Student: The target is a sunflower protein of the heavy metal-associated domain superfamily: MLQKKIVINIQTNCEKCRTEAMKAAAKALGVNSVEVQGEDKKRMVVIGEGVDAAALTKLVRKKIKNASLEMVQQL

The starting binder is an antibody Fv, numbered sequentially along each chain: VH: QVQLQQSDAELVKPGASVKISCKASGYTSTGYFMHWAKQKPEQGLEWIGYINLLIDLAKYNEKFKGKATLTADKSSSTAYMQLNSLTSEDSAVYFCKRSGQDHWGQGTTLTVSS VL: DIQMTQSPASLSVSVGETVTITCRASENIGNYLAWYQQKQGKSPQLLVYAASNLADGVPSRFSGSGSGTQYSLKINSLQSEDFGSYYCQHSYGESRTFGGGTRLEIK

Predicted complex (target, then binder):
Amino acid sequence: MLQKKIVINIQTNCEKCRTEAMKAAAKALGVNSVEVQGEDKKRMVVIGEGVDAAALTKLVRKKIKNASLEMVQQL
Amino acid sequence: QVQLQQSDAELVKPGASVKISCKASGYTSTGYFMHWAKQKPEQGLEWIGYINLLIDLAKYNEKFKGKATLTADKSSSTAYMQLNSLTSEDSAVYFCKRSGQDHWGQGTTLTVSS
Amino acid sequence: DIQMTQSPASLSVSVGETVTITCRASENIGNYLAWYQQKQGKSPQLLVYAASNLADGVPSRFSGSGSGTQYSLKINSLQSEDFGSYYCQHSYGESRTFGGGTRLEIK
Repeated sequence: MLQKKIVINIQTNCEKCRTEAMKAAAKALGVNSVEVQGEDKKRMVVIGEGVDAAALTKLVRKKIKNASLEMVQQL
Repeated sequence: QVQLQQSDAELVKPGASVKISCKASGYTSTGYFMHWAKQKPEQGLEWIGYINLLIDLAKYNEKFKGKATLTADKSSSTAYMQLNSLTSEDSAVYFCKRSGQDHWGQGTTLTVSS
Repeated sequence: DIQMTQSPASLSVSVGETVTITCRASENIGNYLAWYQQKQGKSPQLLVYAASNLADGVPSRFSGSGSGTQYSLKINSLQSEDFGSYYCQHSYGESRTFGGGTRLEIK
């Protein structure tokens, strides 16, 4: 099974915004895991199969406008 | 290795409630979803819903809204399913399953007997 | 709600025969479909994911196919260890509906 790790940069200090962005990402097709990493909680890490990284980033931007795709890694 | 350990079998009376646990270990991320399924004896599987242990997000099959309540304890990596107002129709094996590939709990048998 | 219609409900066959089990989804599920095998008293075990990919350790006599709303699991040259129950499950969107199951019995 081909899983991908997708990292989206989320530059926000708003905890509610971060939570809503995680909920939005959790609803994307193929997503198996959503969490926030880093000491400043500015990296959203998504793991899944067949996940469209561009579409995922757009969903996250609906909650955090400056969200940007940092990395896509085939696992 | 991923392990999902469910709580022991339960024998309860109609009208009671029960809380089934599913403790996760063997992986470092808590961002995965925990799904629950019901299987009556010699019958098929029914999806109940999921919960995300990290963000306390739950989604339910409409059939189980009001019957099942999914919760989680992030610090112990444990998901819980509470079943309320039990009847004989709730007698079944209940499974937890982590999102992604083949990570199932061993099942918890619930018997509701008057 | 996406409904999964699985057929047949049961099947009695001999070792060596070829079996096909089908699932129809009420709407296009984009190959987000898995097949599980369940032995009596055990947890389900994944056979096929994403409609056509074999899970690790699954014998090559198993194969999945289909797209859109129609999906099939084929078992070539049935072995005695293949009896049990089989389920499809979609993973399109947030719900995870199972098919009704197929009980495979050895004749």

How does it sit?

Tutor: All structures and outcomes here are computed, and none is measured. Heavy-chain CDR-H1 lies along the target strand from N32 to E35, with heavy-chain G31 bonded backbone to backbone with target V34. CDR-H2 reaches the target helix at M22 and K23, while CDR-H3 meets target N32 and M1. The light chain covers target loop residues M1, K27, L29 and G50. This design is our template until a variant outranks it.

Student: Is the heavy-chain L54->F + I55->F variant worse at binding than the template?

Tutor: No, it's predicted to be better, and becomes the template. In CDR-H2, L54 touches only target E35, whereas F54 also reaches M22 and V36. F55 keeps the old contacts with target M22 and K23 and adds V34. Heavy-chain Y32 also gains a backbone hydrogen bond to target S33. The rings probably cover the greasy surface between helix and strand more fully, though neither can take sole credit.

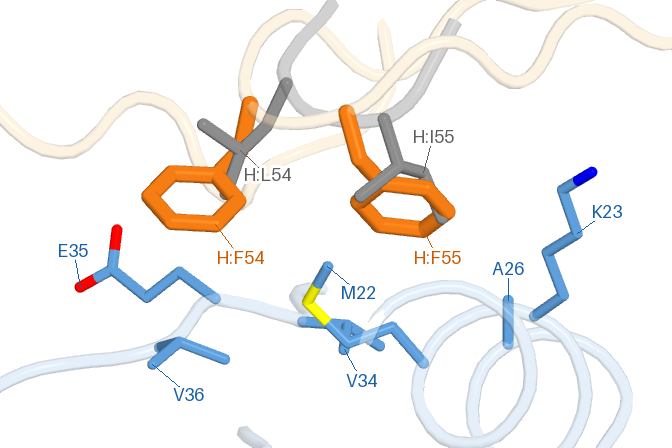
Heavy-chain L54->F + I55->F near target M22, K23, V34, E35 and V36, with old side chains gray, new ones orange and target residues blue. Each close-up shows one of several predicted models, with close polar atoms joined by dashes; only those that persist from model to model count as bonds in the text.

Student: Should I expect heavy-chain F55->D to leave binding intact, or change it?

Tutor: Expect a large change for the worse. F55 rests on target M22, K23 and V34, but with aspartate no reliable pose emerges. Despite the nearby lysine, a short, charged group probably suits this largely nonpolar patch poorly.

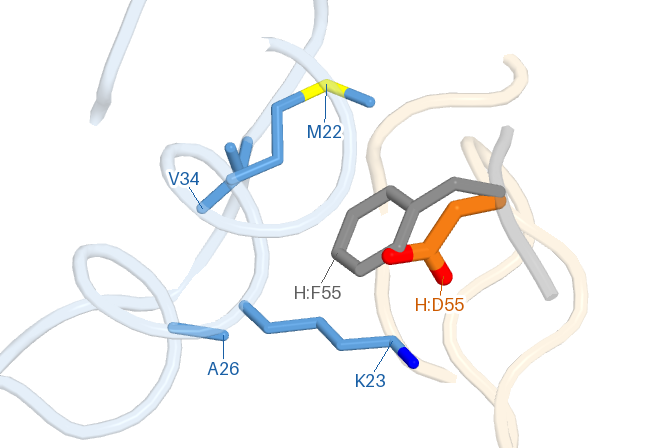
Heavy-chain F55->D laid onto the template's pose, beside target M22, K23, A26 and V34.

Student: Does the binder bind better with light-chain Y49->S?

Tutor: Yes, far better in the prediction, so we keep it. This framework tyrosine lies against target M1, while serine hydrogen-bonds to target E49. Light-chain N53 now also bonds to E49 and touches target L2, although heavy-chain K59 comes near the like-charged target K27. Removing the bulky ring may let this edge settle against the target.

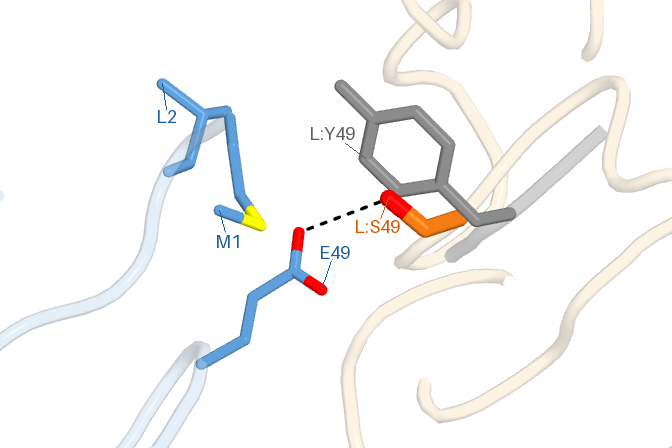
Light-chain Y49->S with target M1, L2 and E49.

Student: Tell me whether heavy-chain S99->K gains or loses affinity.

Tutor: It loses a great deal of predicted affinity. S99, in CDR-H3, nestles against target N32 and bonds to its backbone. With lysine the complex can't be placed confidently, perhaps because a long, charged side chain has no room there.

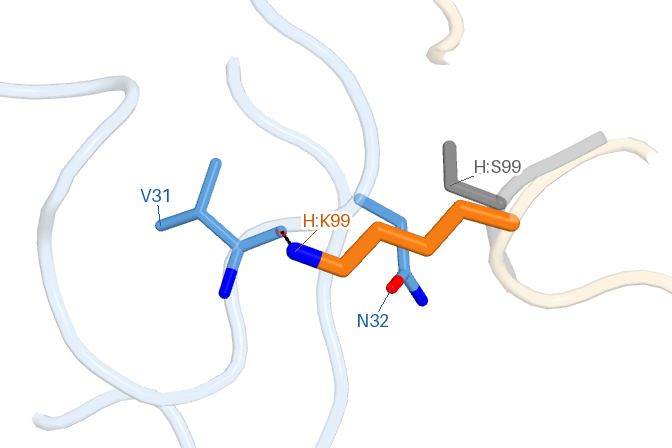
Heavy-chain S99->K beside target V31 and N32.

Student: Is light-chain S49->Y + Y92->M worse than the template?

Tutor: Yes, it's computed to be much worse. The restored tyrosine returns to target M1, and light-chain positions 49 and 53 lose their bonds to target E49, along with the contact to L2. In CDR-L3, methionine touches target L29 just as Y92 does. Undoing the earlier gain could explain the drop, but the methionine's share is unknown.

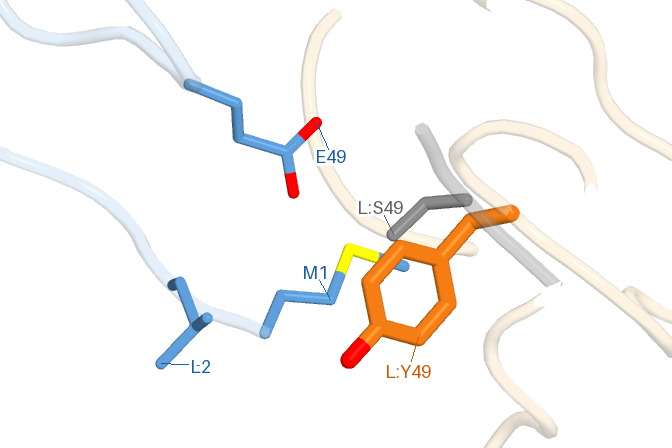
Light-chain S49->Y with target M1, L2 and E49.

Student: Should I expect heavy-chain Y32->G to change binding?

Tutor: Yes, expect it to weaken. This CDR-H1 ring lies over target N32 and S33, which glycine hardly reaches, and light-chain N53 slips off target L2. Lost surface and a floppier loop are both plausible costs.

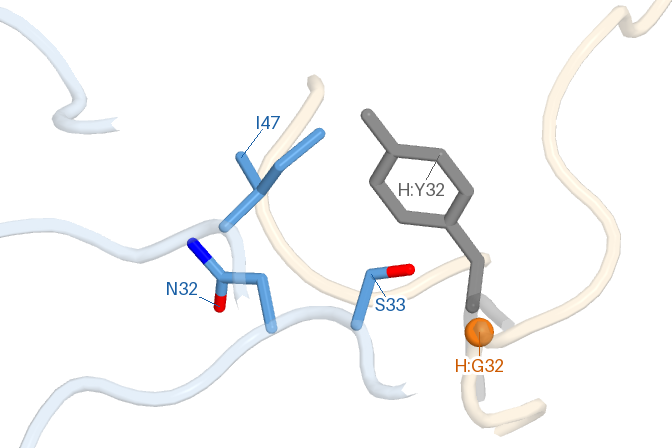
Heavy-chain Y32->G near target N32, S33 and I47.

Student: Is binding better with light-chain G93->T?

Tutor: No, it's modelled as far worse. G93, in CDR-L3, only grazes target L29, and threonine finds no lasting contact. Light-chain Y32 and A50 pick up target M1, and Y32 bonds to the target E49 backbone, but light-chain S49 and N53 lose their hold on E49 and L2. The loop may need glycine's flexibility to seat the light chain.

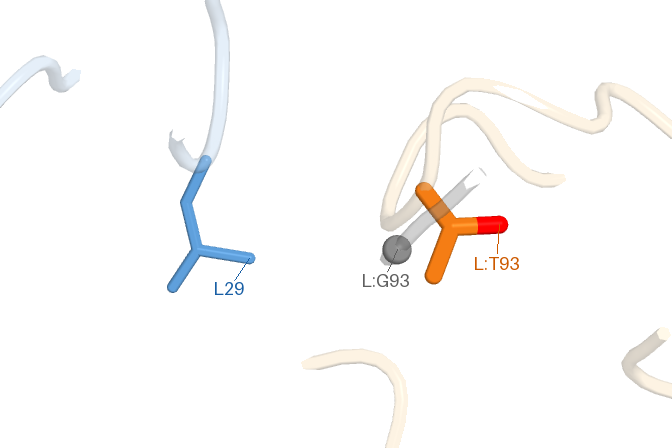
Light-chain G93->T beside target L29.

Student: Does light-chain Y32->L + Y92->W gain or lose affinity?

Tutor: It loses heavily in the prediction. Both tyrosines rest on target L29, and Y32, in CDR-L1, also covers target G30 and bonds to the G50 backbone. The variant has no dependable pose. Leucine can't make that bond and tryptophan may crowd the loop, but their effects can't be separated.

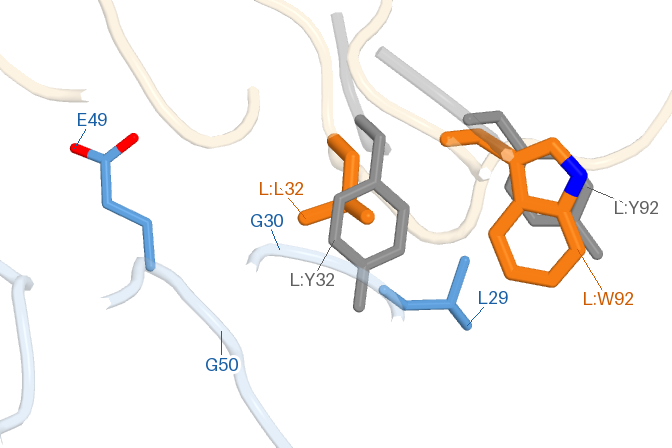
Light-chain Y32->L + Y92->W with target L29, G30, E49 and G50.

Student: Is heavy-chain S99->A worse than the template?

Tutor: No, it's predicted to be better, and we carry it forward. Alanine gives up the hydrogen bond to target N32 but still packs there. Heavy-chain F33 gains target V34, and heavy-chain K59 no longer sits close to target K27. A snug fit seems to matter more than the hydroxyl.

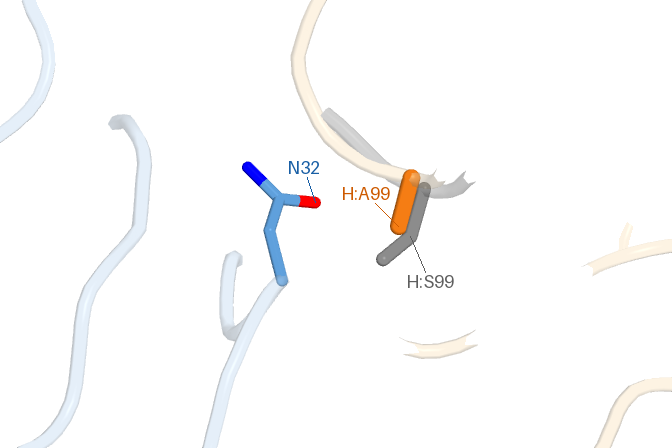
Heavy-chain S99->A beside target N32.

Student: Will heavy-chain G100->L + light-chain Y32->N leave binding intact?

Tutor: No, expect it to get far worse, with no trustworthy pose. The glycine's backbone bonds to target N32, and the tyrosine spans target L29, G30 and G50. Leucine might crowd CDR-H3, and asparagine might be too short for that span. Either could be responsible.

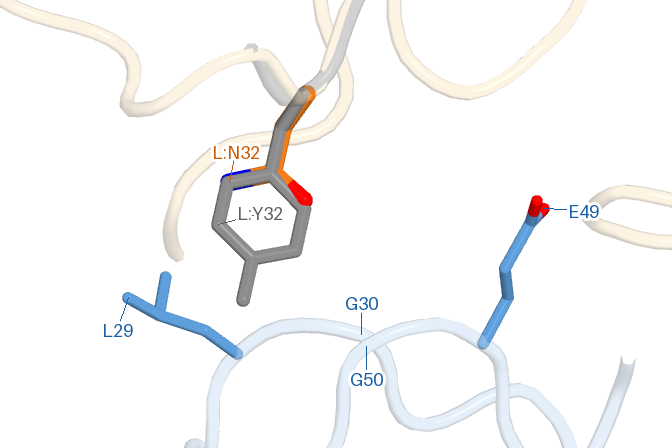
Light-chain Y32->N laid onto the template's pose, near target L29, G30, E49 and G50.

Student: Does it bind better with heavy-chain F54->W + G100->V?

Tutor: No, predicted binding is much worse. Tryptophan keeps the contacts with target M22, E35 and V36. Valine touches target N32, but its backbone bond goes to target Q3 instead. Heavy-chain Y32 loses target N32, and heavy-chain F33 and F55 lose V34. Added bulk at either site may be prying the binder off the strand.

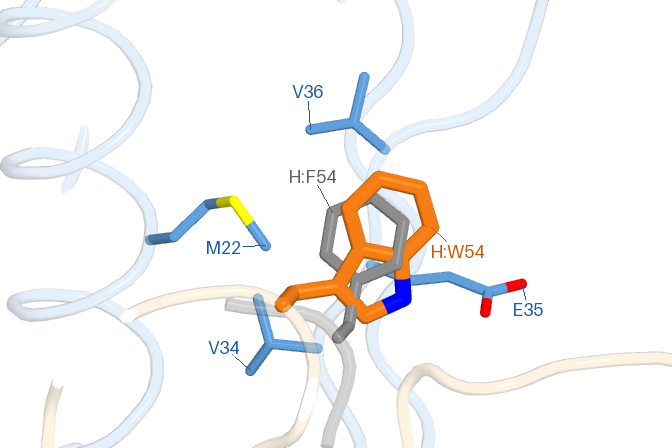
Heavy-chain F54->W with target M22, V34, E35 and V36.

Student: Tell me whether light-chain S49->A + N53->V gains or loses affinity.

Tutor: Neither; computed affinity is about the same, and the template stays. Both hydrogen bonds to target E49 disappear. Alanine touches target M1, while valine, in CDR-L2, makes no consistent contact. Those bonds therefore look dispensable, and serine's earlier advantage probably comes largely from being small.

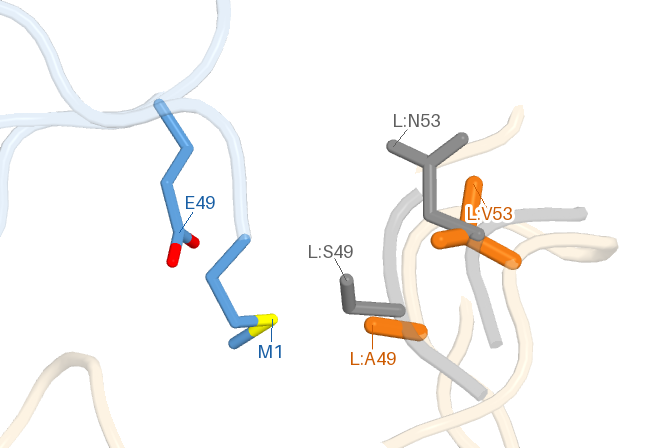
Light-chain S49->A + N53->V near target M1 and E49.

Student: Is light-chain E94->K worse than the template?

Tutor: Yes, far worse by prediction. E94, in CDR-L3, lies against target K27, whereas lysine holds no stable contact. Light-chain S49 also loses its bond to target E49, and light-chain A50 meets target M1. Putting a positive charge beside the target's lysine likely replaces attraction with repulsion.

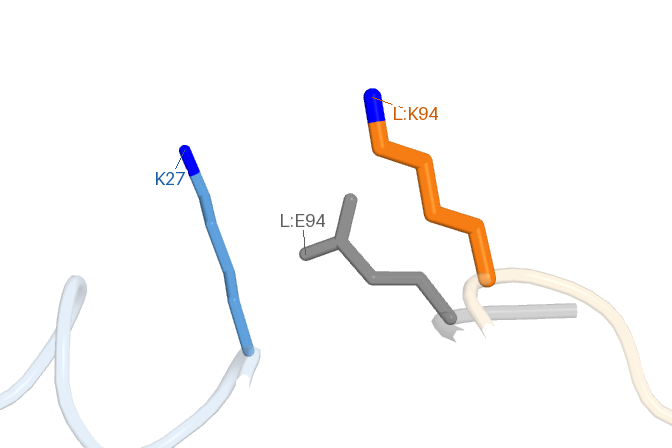
Light-chain E94->K beside target K27.

Student: Should I expect heavy-chain F55->Y to leave binding intact?

Tutor: No, expect a change for the worse. Tyrosine keeps target M22 but loses K23 and V34, and heavy-chain F33 shifts from target V34 to V31. The added hydroxyl apparently keeps the ring from settling into this patch.

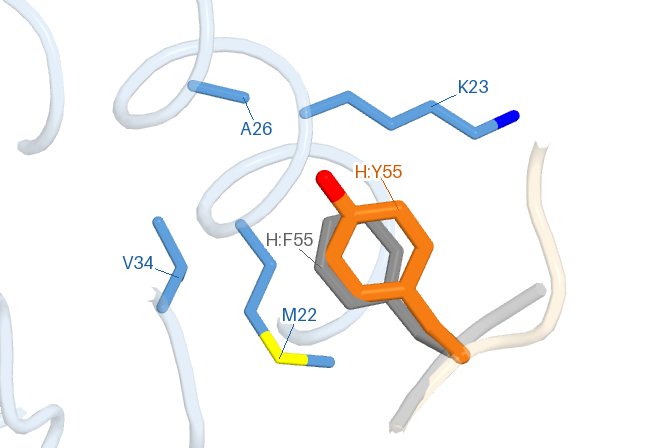
Heavy-chain F55->Y with target M22, K23, A26 and V34.

Student: Is binding better with heavy-chain Y32->D + F55->Q?

Tutor: No, it's predicted to be far worse, and the pose becomes uncertain. One ring leaves target N32 and S33, and the other leaves M22, K23 and V34. Polar replacements probably can't supply that packing, consistent with the losses when each ring is replaced alone.

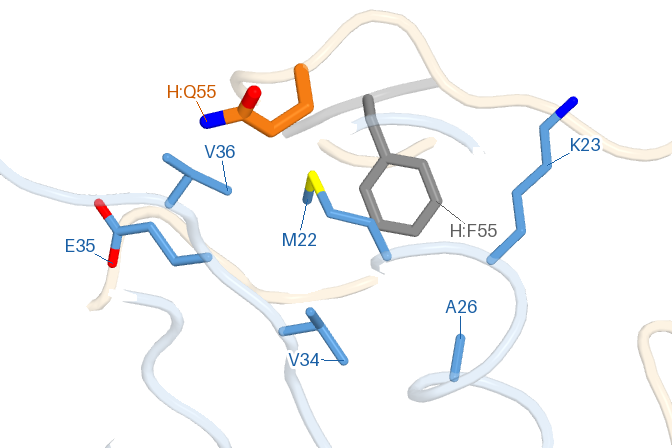
Heavy-chain F55->Q near target M22, K23, V34, E35 and V36.

Student: Does heavy-chain G31->L gain or lose affinity?

Tutor: It loses a lot of predicted affinity. The glycine's backbone bonds to target S33, V34 and E35, and with leucine no convincing pose remains. A side chain here probably blocks that close approach or distorts CDR-H1.

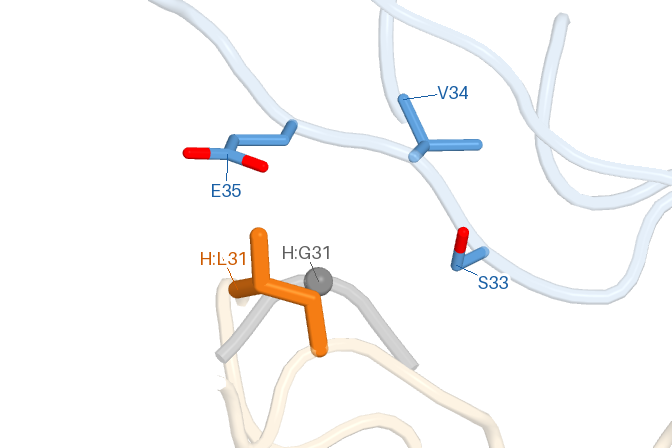
Heavy-chain G31->L beside target S33, V34 and E35.

Student: Is heavy-chain L57->Y worse than the template?

Tutor: No, it's modelled as better, and becomes the template. In CDR-H2, leucine touches only target K23, while tyrosine reaches A26 too. The broad ring plausibly covers more of the helix, lying along the lysine's nonpolar stem.

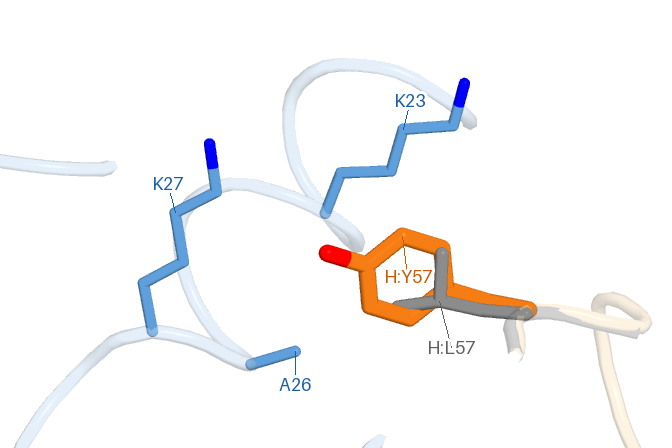
Heavy-chain L57->Y with target K23, A26 and K27.

Student: Should I expect heavy-chain A99->F to change binding?

Tutor: Yes, expect it to worsen greatly. Alanine fits against target N32, but phenylalanine scarcely touches it, and heavy-chain G100 loses its backbone bond to that residue. As with lysine, the space seems too tight.

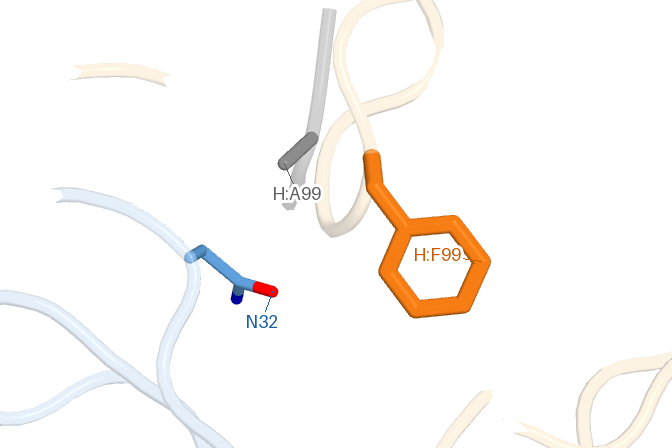
Heavy-chain A99->F beside target N32.

Student: Which design comes out best overall?

Tutor: The one combining heavy-chain L54->F + I55->F + L57->Y + S99->A with light-chain Y49->S. It has a confidently modelled interface and is predicted to bind far better than the start.

Its sequence is: VH: QVQLQQSDAELVKPGASVKISCKASGYTSTGYFMHWAKQKPEQGLEWIGYINLFFDYAKYNEKFKGKATLTADKSSSTAYMQLNSLTSEDSAVYFCKRAGQDHWGQGTTLTVSS VL: DIQMTQSPASLSVSVGETVTITCRASENIGNYLAWYQQKQGKSPQLLVSAASNLADGVPSRFSGSGSGTQYSLKINSLQSEDFGSYYCQHSYGESRTFGGGTRLEIK

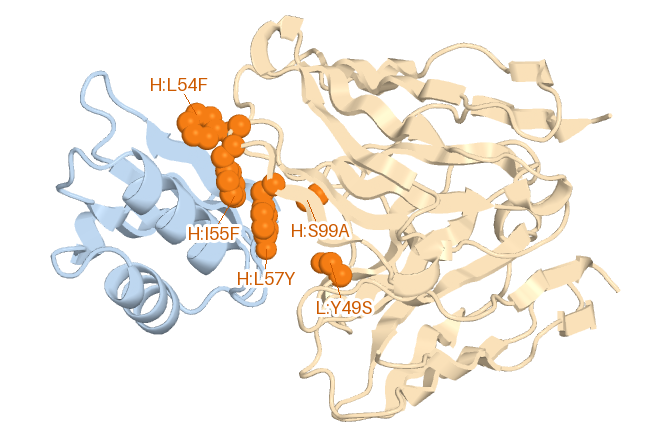
The whole final complex, with the target pale blue, the binder pale orange and side chains that differ from the start as orange spheres.

Student: So what does this target want from a binder?

Tutor: The predictions favor a close backbone fit along the target strand from N32 to E35, with glycine at heavy-chain 31, tyrosine at 32 and a small residue, preferably alanine, at 99. They favor aromatic cover over the target helix and neighboring strand, from the heavy-chain F54 and F55 pair together with Y57.

On the light chain, they favor a small residue at 49, glycine at 93 and glutamate at 94 facing target K27. Light-chain Y32 and Y92, around target L29, and heavy-chain G100 also seem worth keeping, although they are only replaced in paired substitutions.

The things to avoid are polar groups at heavy-chain 55, a positive charge facing target K27, and bulk where the binder comes closest to the target. Shape appears to count for more than the hydrogen bonds from heavy-chain 99 or those to target E49.